The target is a DUF2267 domain-containing protein from Hyphomicrobiales: MDELVTRLSTAAHIDAARATAAVKAILVFLDKEAPTDAVGDLMDALPGSRQALFDAKAENGEPEGFAGFGAMAAYHALTAVGLSGSEVQIVTKELLAHAREKAGEETVGRIVGSIPGLEAFI

The starting binder is a nanobody: QVQLQESGGGLVQPGGSLRLSCAASGSLEDFAFIGWYRQAPGKQRELVAAIFLDDGTMYADSVKGRFTISRDNAKNTVYLQMNSLKPEDTAVYYCTAVDREEFEEYWGQGTQVTVSS

Here is the predicted structure of the unmutated complex.
């Protein structure tokens, strides 16, 4: 988690608090929208990610209103933590690059392919 | 400089139908997604329907089976067909889109839909 947060903070020129919030928002989104086995494989490859997901759910509860809207839900989850459109683009690309390095392209491909519209955001 | 213009709103009785149109100033293929929000007086806006580049569609549970989103790329227009309208569908309906190059969100000015006896 610290490695990923630092990577996103550097790439998007955002502070660590917003980078952490962005990672938590994406983990909550993936937990709801992506295949359970693929998300499990991803989190196994990202130390601290399961704790971050648990913490995010405890802090925010179960969000309503965005479930089932694919990449549109992801977009708005990230703008809700304060990211601009360009920052969303950078964070999404860098997070996916990091995930590919850690969990492999097959796992990330299953996640991206399962979410309507997400490929247009890469 | 993308412009979105909604039309097709109006007054309709419960059980009636309306078709909303959203005309874009450029190609629909320039957007990652195009969607419809609605906002009733004193309420938060809510997402109603979305269509993506791969023609995938998604709907709010409150409108599934009654509303259909579609697009006509030749006319650069997205449609929302609204059937079996209920008084709770009364709202201003907004067309929105996010461009795929810079991830900027654009909004139309809105069209009023009123469902009343």
């Amino acid at each position: 988690m610290d490695e990923l947060v630092t990577r996103l903070s550097t790439a998007a020129h955002i502070d660590a608090a917003r980078a952490t919030a962005a990672v938590k928002a994406i983990l909550v989104f993936l937990d709801k929208e992506a295949p359970t086995d693929a998300v499990g494989d991803l989190m196994d490859a990202l130390p601290g990610s399961r704790q971050a997901l648990f913490d995010a759910k405890a802090e925010n509860g179960e969000p309503e209103g965005f479930a089932g809207f694919g990449a549109m839900a992801a977009y708005h989850a990230l703008t809700a933590v304060g990211l601009s459109g360009s920052e969303v683009q950078i964070v999404t690309k860098e997070l996916l690059a990091h995930a590919r390095e850690k969990a492999g392209e097959e796992t990330v491909g299953r996640i991206v392919g399962s979410i309507p519209g997400l490929e247009a955001f890469i | 400089q993308v412009q979105l213009q909604e039309s097709g709103g109006g007054l309709v009785q419960p059980g009636g139908s309306l078709r909303l149109s959203c005309a874009a100033s450029g190609s629909l293929e320039d957007f990652a997604f195009i969607g419809w929000y609605r906002q009733a007086p004193g309420k938060q806006r809510e997402l109603v329907a979305a269509i993506f580049l791969d023609d995938g569609t998604m709907y709010a549970d409150s409108v599934k089976g009654r509303f259909t989103i579609s697009r006509d790329n030749a006319k650069n227009t997205v449609y929302l067909q609204m059937n079996s309208l209920k008084p709770e569908d009364t709202a201003v309906y907004y067309c929105t889109a996010v461009d795929r190059e810079e991830f900027e969100e654009y909004w139309g000015q809105g069209t009023q839909v009123t469902v009343s006896s």

The target site centers on a helix bearing M72, Y75 and H76, preceded by a glycine-rich loop carrying F69. Helical residues G85 to Q89 form one flank, and P116 to F121 another. Numbering runs sequentially along each chain, without an antibody scheme. All structures and binding effects described here are predicted by computation, and none has been measured.

The first design changes M to V at position 58 in CDR2 and F to L at position 103 in CDR3. Binder M58 lies against target G68, F69, G70 and P116, while F103 contacts target Y75, G85, Q89 and F121. The pair is expected to reduce affinity. No reliable pose emerges, so the cause is unclear, and the starting sequence remains the working design.

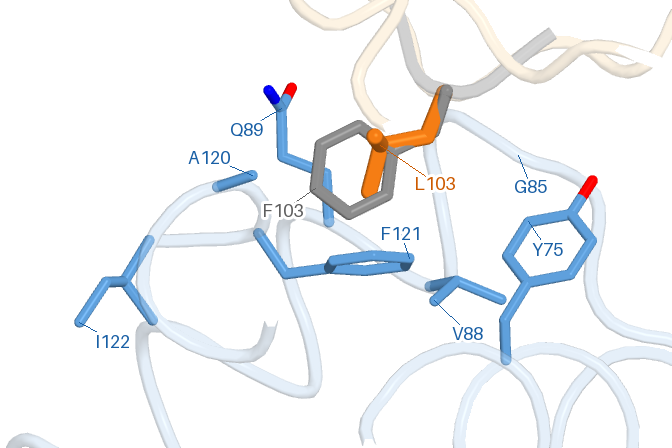
F to L at position 103 near target Y75, Q89 and F121, with the old side chain gray, the new one orange and the target blue. Dashes in these pictures mark polar contacts in a single prediction; a bond that most other predictions lack is treated as absent in the text.

Next come F to A at position 33, Y to R at 59 and E to L at 104. Binder F33, in CDR1, rests on target M72, Y75 and F121; the others graze target F69, and Y75 and G85, respectively. This design is computed to be unfavorable, with an uncertain pose. Alanine may leave the hydrophobic patch uncovered.

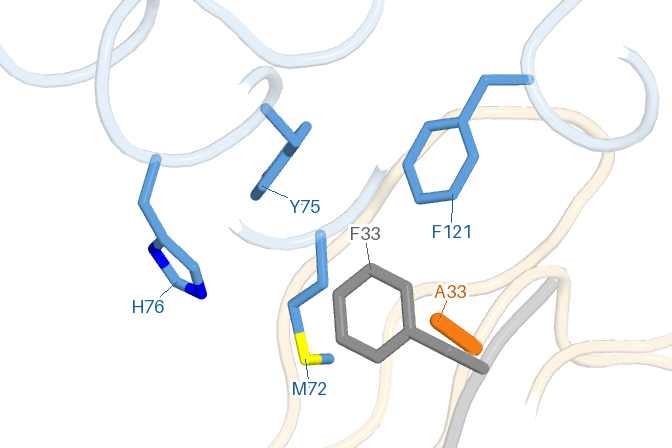
F to A at position 33, with target M72, Y75 and F121.

The third design combines A to M at position 32, F to W at 52 and E to Y at 104. Binder A32 brushes target A120, F52 meets target M72, P116 and G117, and E104 is peripheral. A large reduction in affinity is expected. The binder cannot be placed reliably; three larger side chains may crowd the interface.

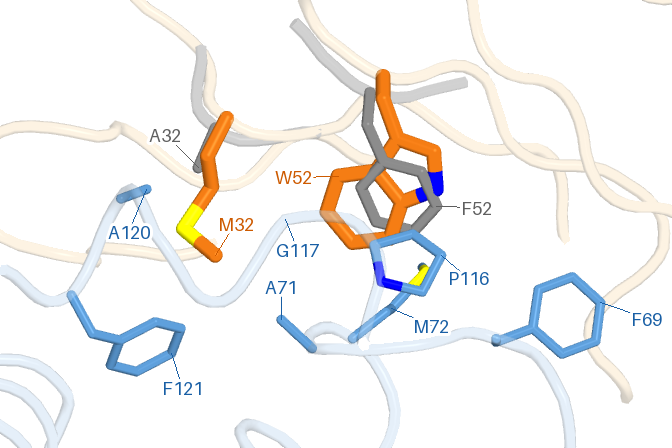
F to W at position 52 and A to M at 32, with target M72, G117 and A120.

Another design changes L to I at position 53, which has no lasting contact, and M to D at 58, over the target's F69 loop. Predicted affinity is essentially unchanged, and neither change is kept. Binder I53 skims target A120. D58 gives up target G70 and P116 but hydrogen bonds to the F69 backbone, perhaps an even trade.

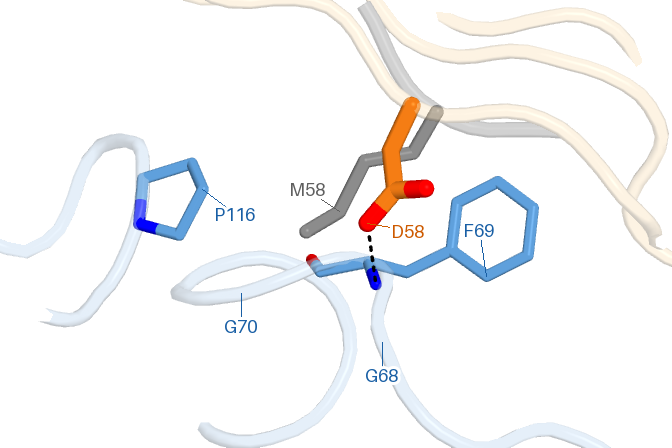
M to D at position 58, with target G68, F69, G70 and P116.

The fifth design makes F to I at position 33, M to S at 58 and F to T at 103, replacing side chains that cover target M72, F69 and Q89, respectively. It is computed to be unfavorable and has no dependable pose. Shrinking three contacts at once plausibly sacrifices too much buried surface.

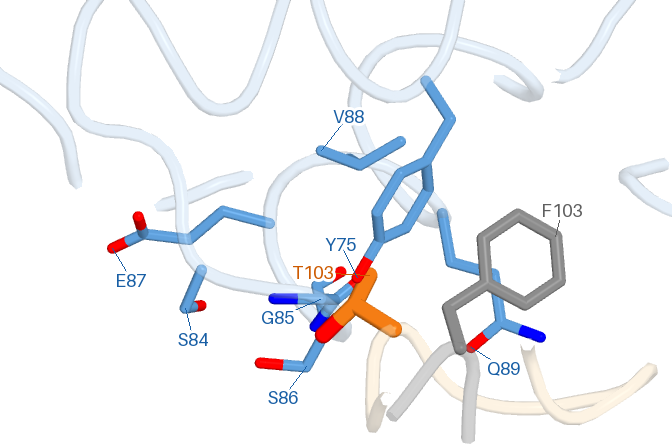
F to T at position 103, laid onto the working design's pose, with target Y75, G85 and Q89.

The following changes are A to L at position 50, R to I at 100 and F to M at 103. Binder A50 sits against target F69, R100 grazes target Q89, and F103 spans target Y75 to F121. Affinity is expected to fall sharply. The pose is unresolved, but leucine may lack room beside target F69.

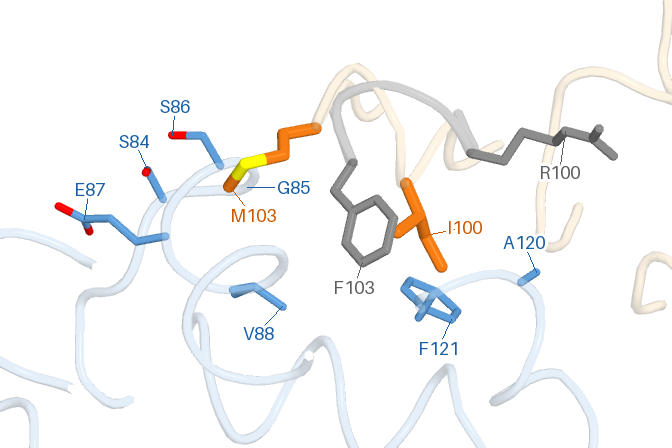
F to M at position 103 and R to I at 100, laid onto the working design's pose, with target G85, V88 and F121.

The seventh design pairs F to Y at position 33, on the target's M72 patch, with Y to L at 59, at the edge of target F69. It is computed to be strongly unfavorable, with no trustworthy pose. Burying a hydroxyl at 33 could be costly, though the change at 59 may also matter.

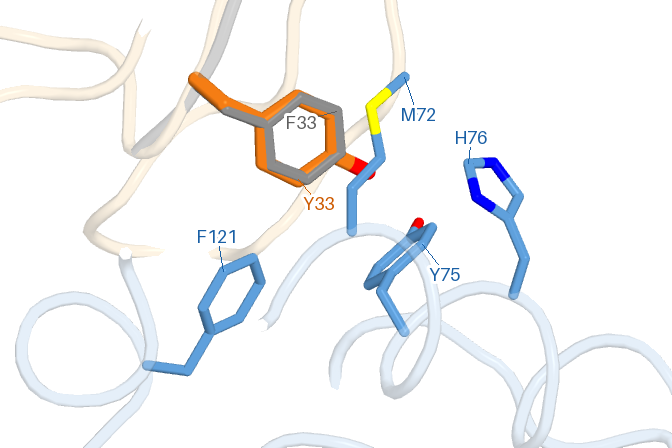
F to Y at position 33, laid onto the working design's pose, with target M72, Y75 and F121.

Next are F to Y at position 52, G to T at 56 and V to I at 98. Binder F52 contacts target M72, P116 and G117, G56 has no steady partner, and V98 touches target Y75. Together they are expected to enhance affinity greatly, and this becomes the working design.

Binder Y52 hydrogen bonds to the backbone of target F69 and M72 and lies against A71, M72, G117 and F121. I98 reaches target M72 and F121 as well as Y75, and T56 brushes target P116. Binder A32 settles onto target A120, while Y37 loses target M72 and E105 its bond to target H76. Backbone bonding and fuller hydrophobic packing probably both contribute.

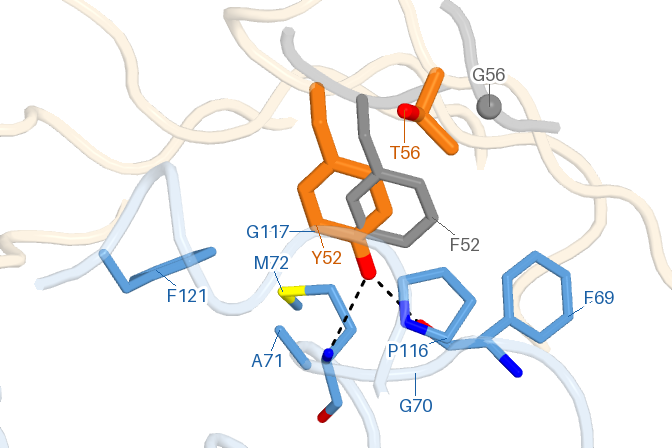
F to Y at position 52 and G to T at 56, with target F69, M72 and P116.

The ninth design changes L to F at position 53, I to W at 98 and E to S at 102. Binder L53 skims target A120, I98 occupies the target's M72 patch, and E102 pairs backbones with target S86. The result is computed to be highly unfavorable. No firm pose is found; tryptophan may overfill the space isoleucine fits.

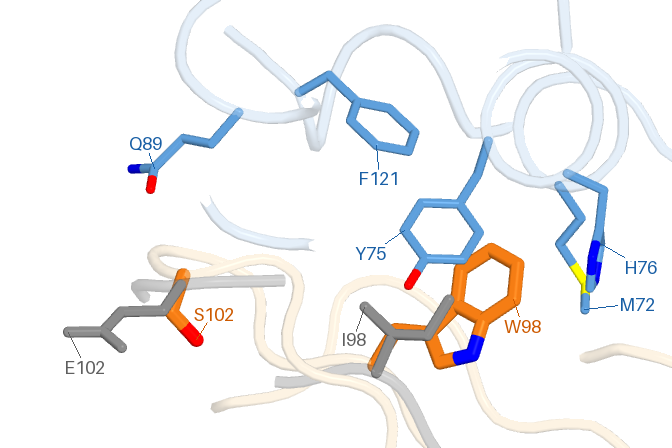
I to W at position 98 and E to S at 102, with target M72, Y75 and Q89.

The tenth makes F to M at position 33, now contacting target M72 and F121, and D to Y at 54, which has no stable contact. These changes are expected to enhance affinity and enter the working design. Binder M33 keeps both partners, and Y54 lies on target E119 and A120. Adding surface while removing a negative charge near target E119 may explain the gain.

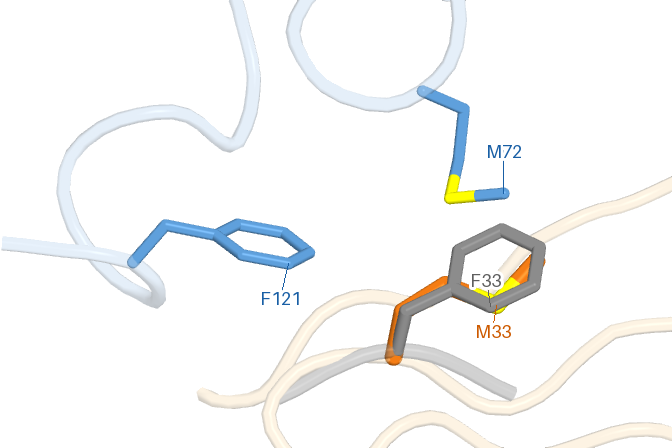
F to M at position 33, with target M72 and F121.

Then come L to P at position 53, beside target A120, and F to L at 103, against target G85, V88, Q89 and F121. Little change in affinity is expected, so the working design stands. Binder P53 meets target A120 as Y54 loses its contacts. L103 keeps its backbone bond to target Y75 and all its packing except V88, suggesting that a ring is dispensable here.

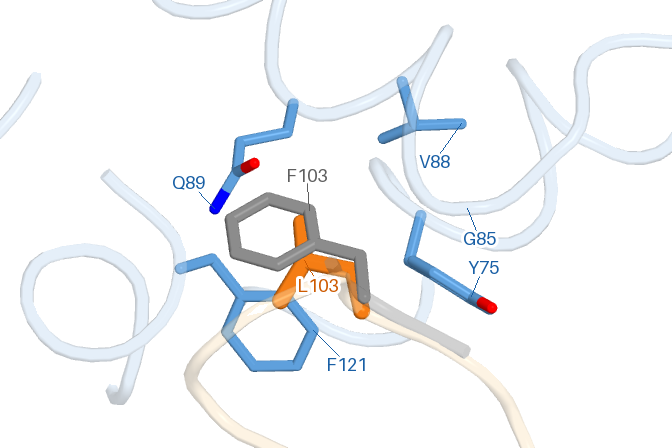
F to L at position 103, with target G85, V88, Q89 and F121.

The twelfth design combines A to F at position 50, Y to V at 59 and E to L at 104. Binder A50 rests on target F69, Y59 grazes it, and E104 skims target G85 and S86. It is computed to be markedly unfavorable. Binder F50 contacts target M72 instead, V59 and L104 remain marginal, and A32 loses target A120 and F121. The added bulk may shift the binder.

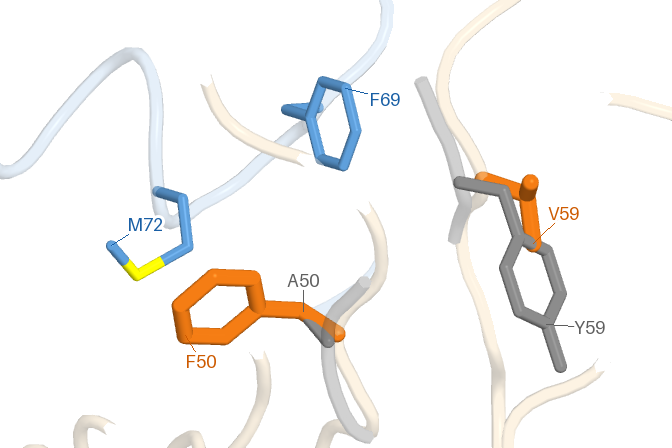
A to F at position 50 and Y to V at 59, with target F69 and M72.

Next, A to Y at position 32 accompanies I to E at 98. The old side chains share target F121, with A32 also on target A120 and I98 on target M72 and Y75. A steep loss of affinity is expected. The pose is uncertain, but burying a charge and enlarging a snug alanine are both plausible costs.

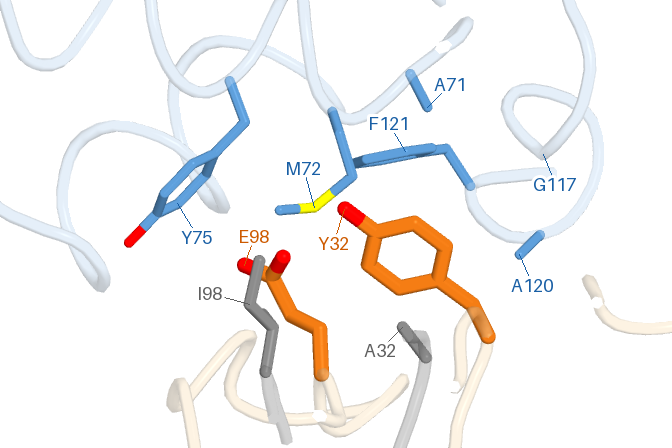
A to Y at position 32 and I to E at 98, with target Y75, A120 and F121.

The fourteenth design changes M to D at position 58, against target F69 and P116, and E to N at 102, backbone-bonded to target S86. It is computed to be favorable and becomes the working design. Both positions keep those contacts. Binder Y37, R45 and L47 gain target H76, F66 and G68, respectively, while L47 loses target F66, A50 loses target F69, and Y52 its bond to the F69 backbone. These exchanges do not clearly explain the gain, and D58 was part of a neutral pair earlier.

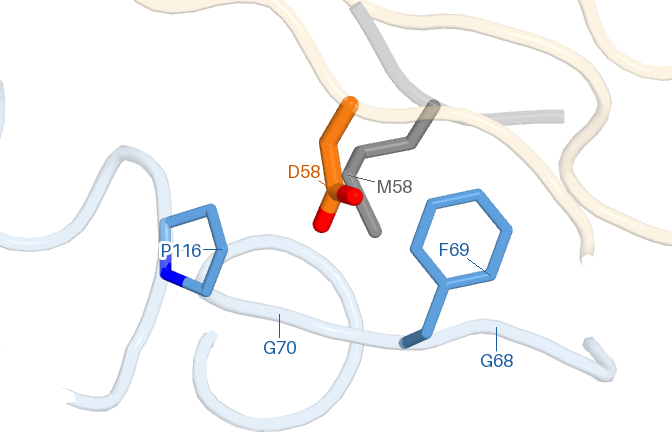
M to D at position 58, with target F69 and P116.

The next design makes Y to Q at position 52, Y to W at 59 and F to Y at 103. Binder Y52 contacts target A71, M72, G117, A120 and F121, Y59 grazes target F69, and F103 lies by target V88. The combination is expected to reduce affinity greatly. Binder Q52 retains only target G117, Y103 loses target V88, and W59 stays marginal. Binder A32 and Y54 also lose contacts, so removing the ring at 52 probably loosens that flank.

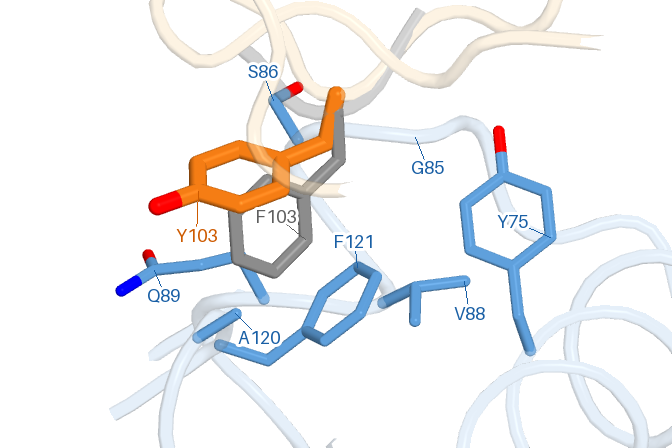
F to Y at position 103, with target Y75, V88, Q89 and F121.

Another combines I to M at position 34, D to P at 99 and E to N at 104. Only E104 touches the target, lightly, at Y75 and G85. The design is computed to be about neutral and is set aside. Binder N104 hydrogen bonds to the target G85 backbone, perhaps offset by E101 losing its bond to target Q89 and E105 its packing on target H76.

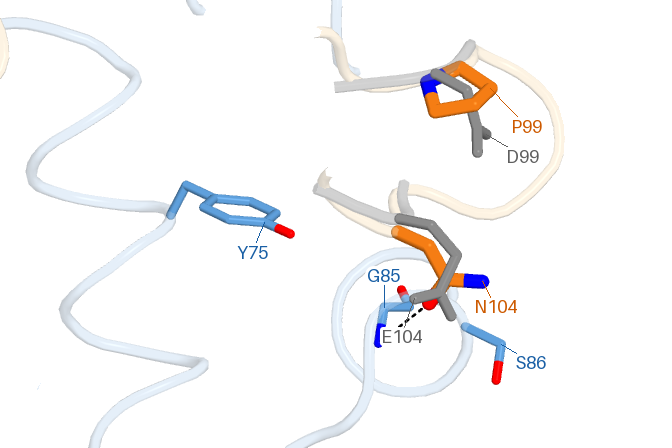
E to N at position 104 and D to P at 99, with target Y75, G85 and S86.

The seventeenth design changes A to W at position 32, Y to I at 52 and E to W at 105. Binder A32 and Y52 share target A120 and F121, while E105 lies on target Y75 and hydrogen bonds to H76. This is computed to be very unfavorable. Binder W32 takes over much of the tyrosine's site, leaving I52 only target P116. W105 spreads over target F66, M72, Y75 and H76 without the hydrogen bond. The new bulk apparently cannot replace the original fit.

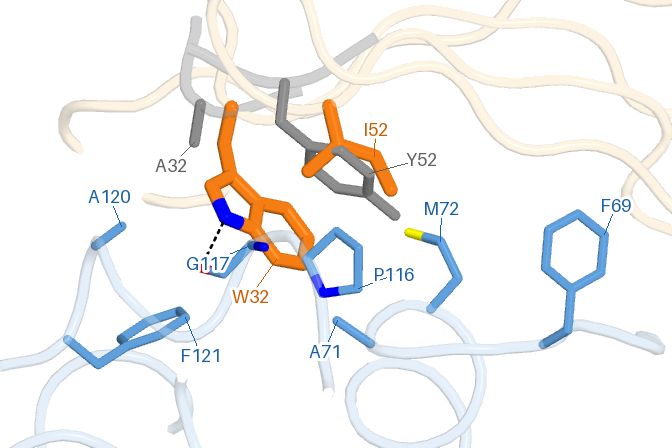
Y to I at position 52 and A to W at 32, with target M72, P116, G117 and F121.

The best design overall is the fourteenth: QVQLQESGGGLVQPGGSLRLSCAASGSLEDFAMIGWYRQAPGKQRELVAAIYLYDTTDYADSVKGRFTISRDNAKNTVYLQMNSLKPEDTAVYYCTAIDRENFEEYWGQGTQVTVSS

It carries M33, Y52, Y54, T56, D58, I98 and N102, has a confidently modelled interface, and is expected to bind far more tightly than the start.

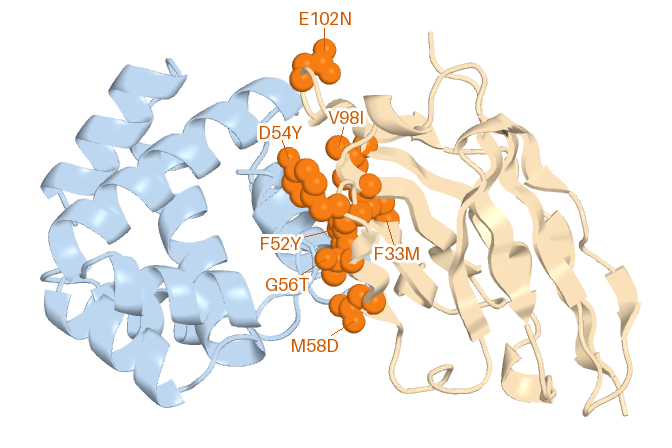
The final complex, with the target pale blue, the binder pale orange and the changed side chains as orange spheres.

The predictions favor close hydrophobic coverage of target M72, Y75 and F121, supplied by tyrosine at binder position 52, isoleucine at 98, methionine at 33 and phenylalanine, or possibly leucine, at 103. Around this core, they favor binder Y54 and T56 near target E119, D58 beside target F69, and E105 bonded to target H76. Backbone bonds from CDR3 to target Y75, S86 and Q89, and from framework R45 and L47 to target A67, secure the edges.

Since changes came in groups, individual preferences remain inferences. The predictions favor keeping alanine at binder positions 32 and 50, and avoiding tryptophan or a charge at 98, tyrosine at 33, and loss of the ring at 52.